Design review: an antibody Fv against a halobacterial DUF3194 domain-containing protein

A helical glutamate, approached by both antibody chains, is the most distinctive residue of this site on the DUF3194 domain-containing protein from Halobacteria. Every structure and outcome here is a computed prediction, and none has been measured in the laboratory.

Target: MPTDDEVVATASEAAEGMIFSRYKRSAVRDLDITVGFEDGILDIDIYLNPPDDADPDPEAVVEEAIQAAESAVDELFADE

Starting design: VH: QVQLQESGPGLVKPSETLSLTCTVSGFSIDTLASHWVRQAPGKGLEWLGVILHDGTSDYNTPFTSRLTISVDTSKNQFSLKLSSVTAADTAVYYCARQFSLDFDHWGQGTLVTVSS VL: EIVLTQSPDFQSVTPKEKVTITCRASQSVGFNLHWYQQKPDQSPKLLIKHASTSASGIPSRFSGSGSGTDFTLTINSLEAEDAATYYCQQRDRLPVTFGQGTKLEIK

Predicted complex (target, then binder):
Amino acid sequence: MPTDDEVVATASEAAEGMIFSRYKRSAVRDLDITVGFEDGILDIDIYLNPPDDADPDPEAVVEEAIQAAESAVDELFADE
Amino acid sequence: QVQLQESGPGLVKPSETLSLTCTVSGFSIDTLASHWVRQAPGKGLEWLGVILHDGTSDYNTPFTSRLTISVDTSKNQFSLKLSSVTAADTAVYYCARQFSLDFDHWGQGTLVTVSS
Amino acid sequence: EIVLTQSPDFQSVTPKEKVTITCRASQSVGFNLHWYQQKPDQSPKLLIKHASTSASGIPSRFSGSGSGTDFTLTINSLEAEDAATYYCQQRDRLPVTFGQGTKLEIK
């Protein structure tokens, strides 16, 4: 069984990885990923302040990052 | 189980195009970045490029004129084409998954020899 | 492009010794420096991610430290199975780069 700390770290790392696959690290003005895992429920909250004229659209990138985090957590439990 | 496996011809003639496919199982390539890395015999690791599920890609500078990386999400595969090969392109070619910023899973590698 | 320079290129070591391998980046990469082990005829295997975090299943004798430009991989009590080539890698920015490798052999 993965620990709560492992779940939180896995989700955060996967989300960050997707965001920095889309944007250069130096171009992101602010990024805050908050992950909670309580009672088997994963909560992901992402604040992303990308450069002006960001492409792709930041809202779409945040959605991709959340999907990456959820998929990574699913993988973590599937390896049990 | 997360697995990546390279496939393609092991022998390519000079001036022709090297073509490889990485088949992915145990995760969707829609959710993470996919990389190609190579290693010439007895040498170090050399990054070739990255691709995302929508086809967005970036290539290492020496390869920008010869390298194409593509993705087929319906087959959970991504591919590499390197044109105008020479003996210097002889290497083991690896596909790898980027998790956060690290490469946490690698294929077994496939040797491609460029020879007449 | 960020150049990663490892030291030493090669080291012959005795089992149970402490081994230290360094990686110096030409520009700061923060904590985005990763270490891989590659045994002969095998793919690289992730050992340490983000400078100091062990990958899943990695023995506790492996540890990493550093930030910015100076990083260290330490093998606290070397075992015979640790004979391999070790690479550092950054993905803080593109292009992805690797160190030239450090080959460890067992005496």

Binder residues carry H: (heavy) or L: (light), target residues have no prefix, and numbering is sequential along each chain. That glutamate, E13, lies in a site that also holds small residues (A14, A68, S71, A72), a basic stretch (R22, K24, R25) and further acids, including E75.

Design 1. With R to H at position L:91, the binder is predicted to hold the target about as tightly as the starting design, which remains the incumbent. The CDR-L3 arginine only grazes F20 and S21, and histidine makes no steady contact, so there is apparently little to lose.

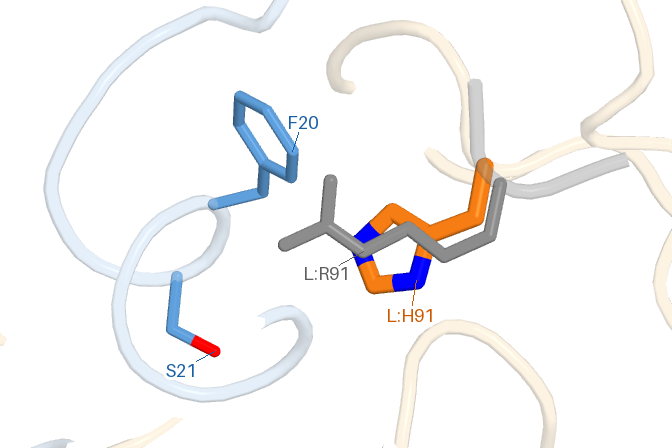
R to H at L:91, with the old side chain gray, the new one orange and target residues F20 and S21 blue. Only one of the repeated predictions is pictured each time, with dashes for its possible hydrogen bonds; a bond that most other predictions lack is treated as absent in the text.

Design 2. If R to K at position H:97, N to M at L:32 and H to A at L:50 are introduced, the target is expected to find this a far looser partner. In the incumbent, H:R97 forms a salt bridge with E75, while L:N32 and L:H50 brush R25 and E13. Lysine keeps the charge with a shorter reach, but the variant has no reliable pose and the cause stays open.

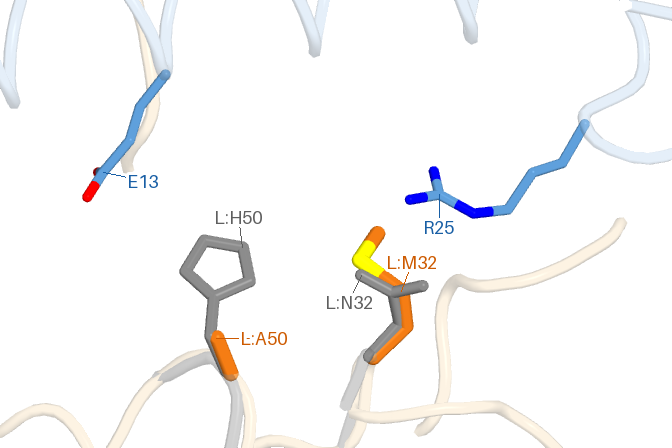
N to M at L:32 and H to A at L:50, overlaid on the earlier pose near E13 and R25.

Design 3. In the variant with R to D at position H:97, modelled binding is far weaker than in the incumbent. No dependable pose emerges. The substitution reverses the charge at the base of CDR-H3, probably turning attraction to E75 into repulsion.

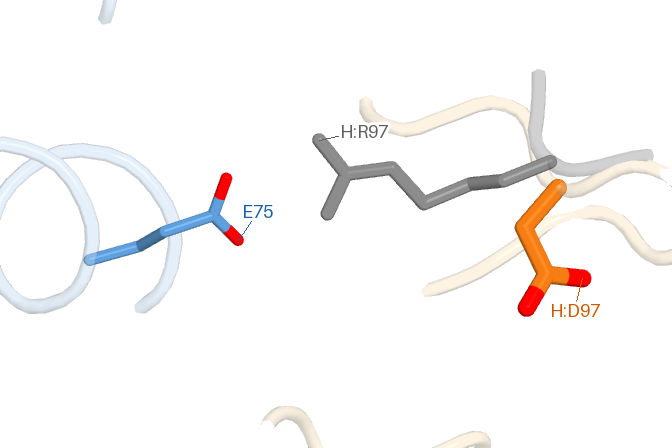
R to D at H:97, overlaid on the earlier pose beside E75.

Design 4. The prediction for L to I at position H:52, S to K at H:100 and K to E at L:49 is greatly impaired binding. Beforehand, H:L52 rests against S21 and R22, H:S100 hydrogen-bonds to the E13 backbone, and framework residue L:K49 pairs with that glutamate's charge. An acid facing E13 is a plausible liability, but the variant cannot be placed confidently and no substitution is isolated.

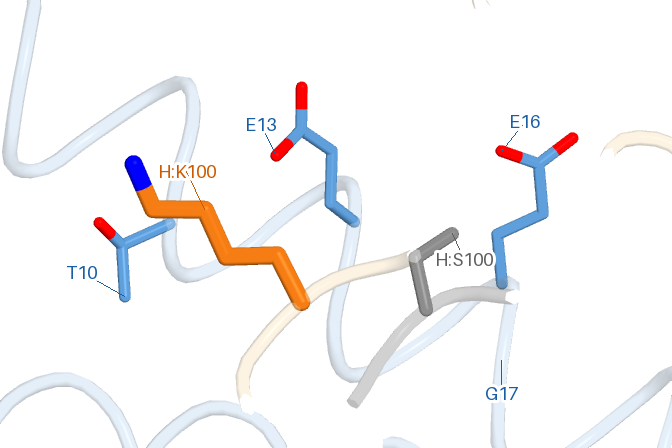
S to K at H:100, with T10, E13, E16 and G17.

Design 5. The sequence containing D to Y at position H:102 is predicted to bind far more tightly and becomes the incumbent. The CDR-H3 aspartate holds a negative charge close to E13, whereas neutral tyrosine hydrogen-bonds to it. Relief of repulsion and the new bond probably both contribute.

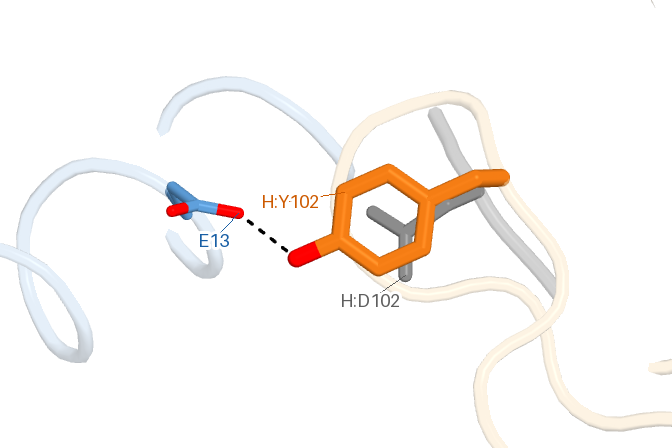
D to Y at H:102, beside E13.

Design 6. Once L to T at position H:52, F to Y at H:99 and N to P at L:32 are introduced, the Fv becomes a far weaker predicted binder, with no trustworthy pose. The incumbent's H:F99 nestles among T10, E13, A14 and A72, where an added hydroxyl may not fit. Threonine could also cost packing on S21 and R22, and proline could distort CDR-L1 near R25.

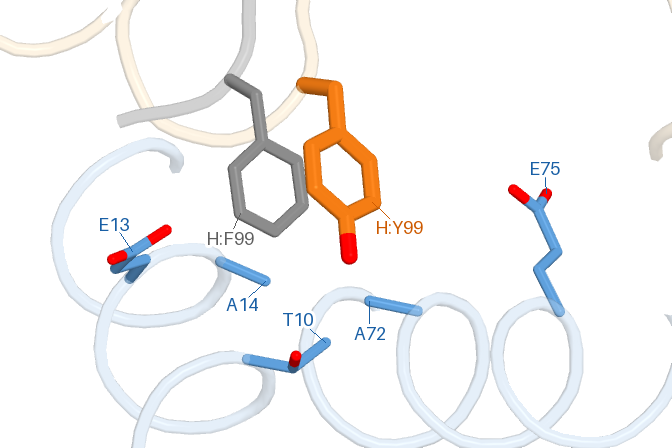
F to Y at H:99, with T10, E13, A14, A72 and E75.

Design 7. With L to F at position H:32, the binder is predicted to hold the target far more loosely. The CDR-H1 leucine skims M18, while phenylalanine lies against A72. These contacts do not explain the loss.

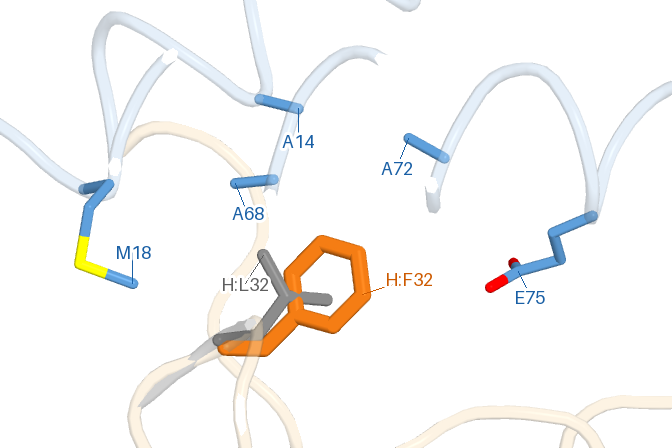
L to F at H:32, with A14, M18, A68, A72 and E75.

Design 8. If T to S at position H:56, S to T at H:100 and L to T at H:101 are built in, the target is expected to find this a much looser partner. In the incumbent, H:T56 hydrogen-bonds to R22, H:S100 sits against E13, and H:L101 lightly touches F20 and R25. Adjacent beta-branched threonines might reshape CDR-H3, though without a reliable pose this is conjecture.

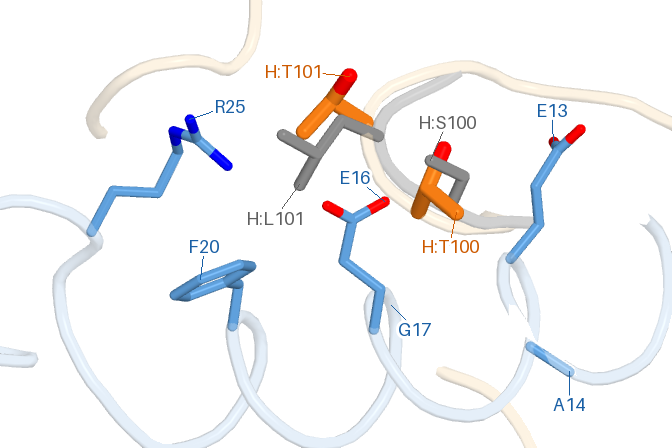
S to T at H:100 and L to T at H:101, overlaid on the earlier pose near E13, E16, F20 and R25.

Design 9. In the variant with G to R at position H:26, T to V at H:31 and R to F at L:91, computed binding is far weaker than in the incumbent. H:V31 keeps threonine's packing on S71 but loses A68. Position H:26 gives up its faint contact with E75, and framework residue H:V2 stops packing there too. L:F91 grazes R25 instead of F20 and S21. Thinner coverage from A68 to E75 may account for the decline.

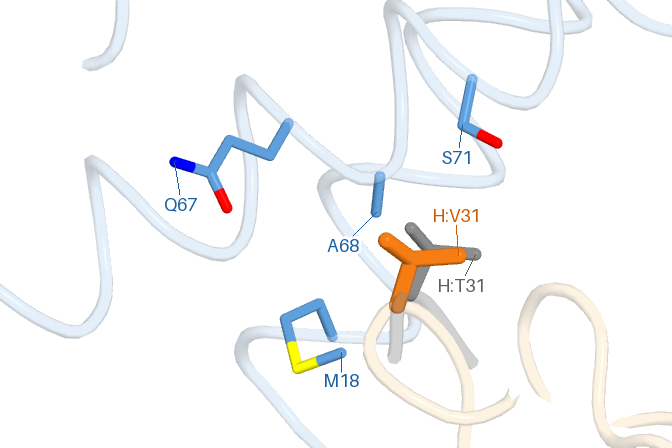
T to V at H:31, with M18, Q67, A68 and S71.

Design 10. The prediction for F to I at position H:99 is greatly impaired binding. Isoleucine retains E13 and A14 but no longer reaches T10 or A72, and a new backbone hydrogen bond between H:S100 and E13 does not compensate. The flat ring seems to fill this space better than a short, beta-branched side chain.

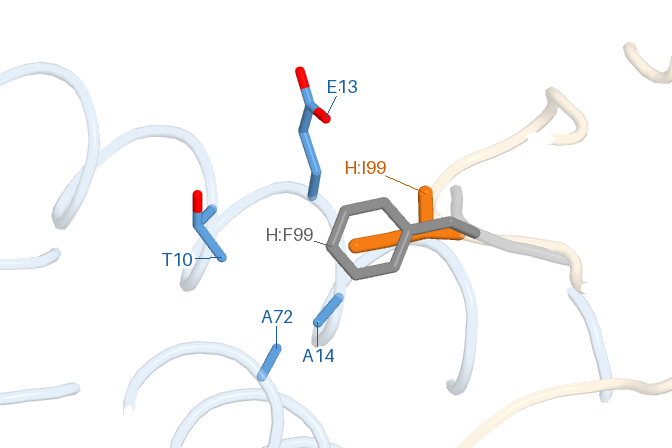
F to I at H:99, with T10, E13, A14 and A72.

Design 11. The sequence containing F to S at position H:27, L to D at H:32 and N to G at L:32 is predicted to bind more loosely. Position H:27 still grazes E75, while the other two lose their light contacts with M18 and R25. H:T31 gains a hydrogen bond to S71. Replacing two hydrophobic residues may unsettle CDR-H1, but the contacts give no clear cause.

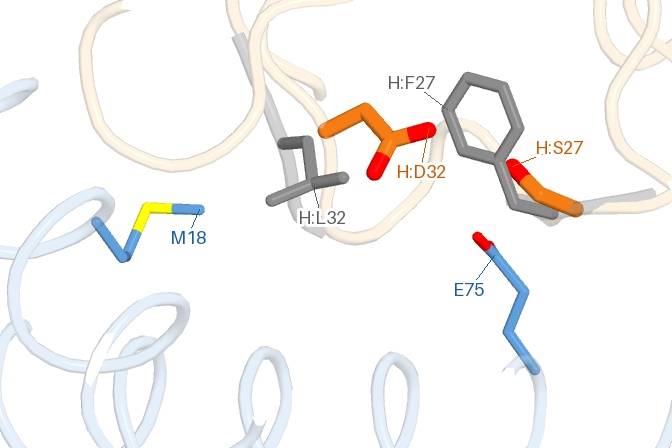
F to S at H:27 and L to D at H:32, with M18 and E75.

Design 12. Once T to F at position H:31, F to L at H:99 and R to Y at L:91 are introduced, the Fv becomes a tighter predicted binder and the new incumbent. H:F31 adds Q67 to the packing on A68 and S71, H:F27 settles against S71 and E75, and H:Q1 gains a backbone hydrogen bond to D79. H:L99 loses T10 and A72, as isoleucine does, and L:Y91 only brushes S21 and R25. Broader CDR-H1 packing may outweigh a cost at H:99, though no substitution can take sole credit.

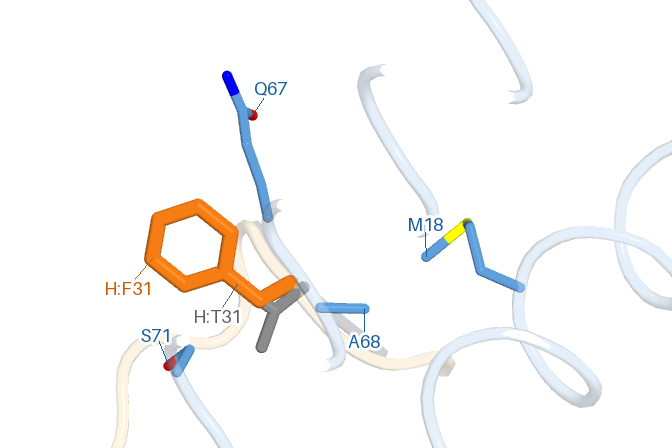
T to F at H:31, with M18, Q67, A68 and S71.

Design 13. With L to F at position H:32, L to F at H:99 and R to D at L:93, the binder is predicted to hold the target more tightly, and all three carry forward. The restored H:F99 regains T10 and A72, and packing by H:32 moves from A14 to A72. L:D93 forms a salt bridge with K24, where arginine has no steady contact. The recent H:Q1 and H:F27 contacts disappear. Since H:F32 alone is harmful in design 7, it may either depend on its new neighbours or be offset by the other substitutions.

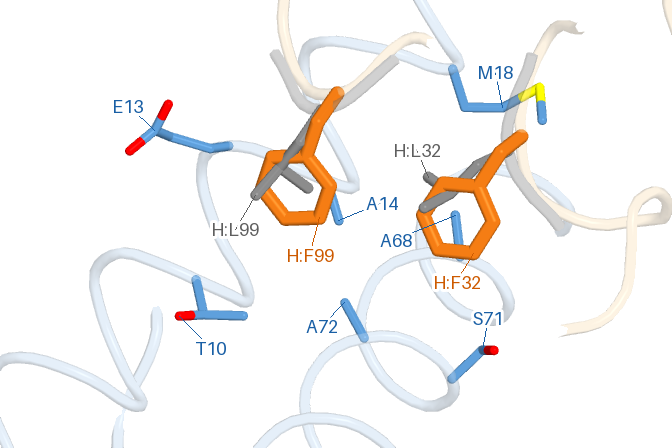
L to F at both H:99 and H:32, with target residues including T10, E13, A14 and A72.

Design 14. If A to S at position H:33, L to N at H:52 and Q to E at H:98 are introduced, the target is expected to find this a far looser partner. H:E98 loses glutamine's hydrogen bonds to S21 and the G17 backbone, H:N52 trades packing on S21 and R22 for a glancing touch on R22, and H:S33 loses a faint S21 contact. Other contacts shift in both directions. Lost grip around S21 is a likely cause, since charged glutamate cannot donate hydrogen bonds as an amide does.

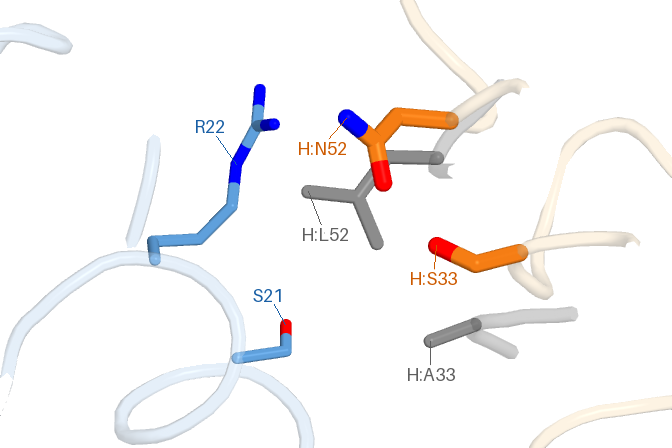
L to N at H:52 and A to S at H:33, with S21 and R22.

Design 15. In the variant with F to Y at position H:32, D to G at H:54 and D to E at L:92, modelled binding is far weaker than in the incumbent. H:Y32 exchanges packing on A72 for hydrogen bonds to S71 and E75, and L:E92 preserves the salt bridge with R25. Glycine removes the CDR-H2 salt bridge with R22. That loss may matter most, but packing also rearranges, with H:F31 leaving A68 and H:L52 leaving S21.

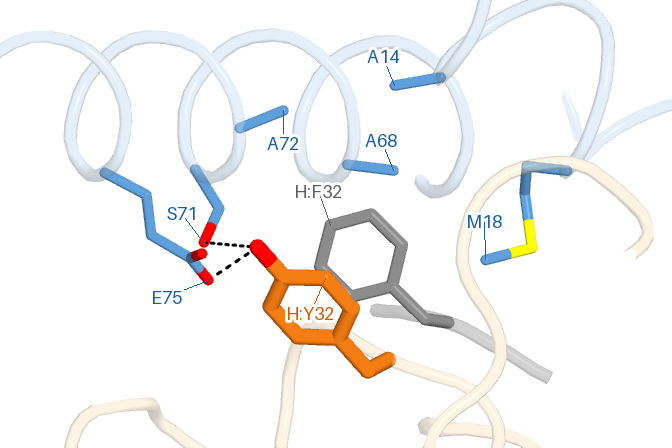
F to Y at H:32, with A14, M18, A68, S71, A72 and E75.

Design 16. The prediction for R to P at position H:97, S to D at H:100 and Y to H at H:102 is greatly impaired binding. Proline forfeits the E75 salt bridge, aspartate replaces a hydrogen bond to E16 with a like charge, and histidine scarcely reaches E13. H:D100 gains a backbone bond to E13, but H:D104 now lies near that acid and H:F99 loses T10 and A72. A more negative CDR-H3 probably suits this acidic surface poorly.

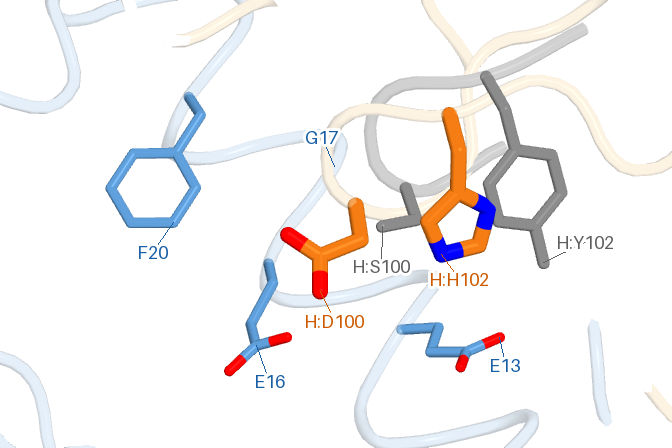
S to D at H:100 and Y to H at H:102, with E13, E16, G17 and F20.

The best overall is design 13, with a confidently modelled interface and far better predicted binding than the start: VH: QVQLQESGPGLVKPSETLSLTCTVSGFSIDFFASHWVRQAPGKGLEWLGVILHDGTSDYNTPFTSRLTISVDTSKNQFSLKLSSVTAADTAVYYCARQFSLYFDHWGQGTLVTVSS VL: EIVLTQSPDFQSVTPKEKVTITCRASQSVGFNLHWYQQKPDQSPKLLIKHASTSASGIPSRFSGSGSGTDFTLTINSLEAEDAATYYCQQYDDLPVTFGQGTKLEIK

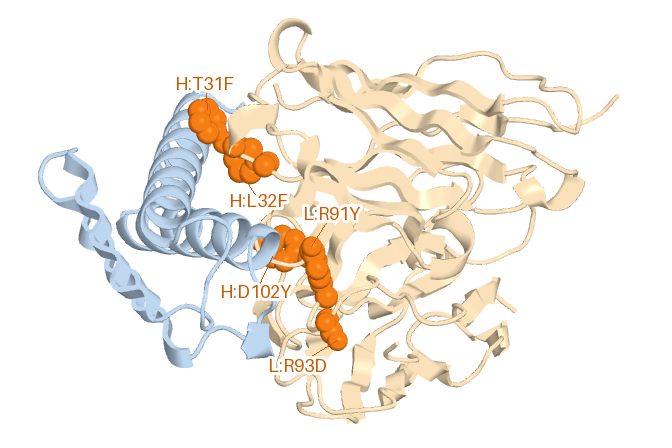
The final complex, with the target pale blue, the binder pale orange and side chains that differ from the start as orange spheres.

The predictions favor a binder that matches this target's charges patch by patch. The clearest preferences, each isolated by a single substitution, are tyrosine over aspartate at H:102 beside E13, arginine over aspartate at H:97 opposite E75, and phenylalanine over isoleucine at H:99.

Combined substitutions give less direct support for an aromatic H:31 over Q67, A68 and S71, an amide at H:98 and leucine at H:52 around S21, and lysine at L:49 facing E13. They also favor acids at H:54 and L:93 opposite R22 and K24, while L:D92 pairs with R25. H:F32 and L:Y91 are retained without evidence of independent benefit. The predictions argue against placing acids near E13, E16 or E75, and against assuming that a conservative substitution or an extra contact is harmless.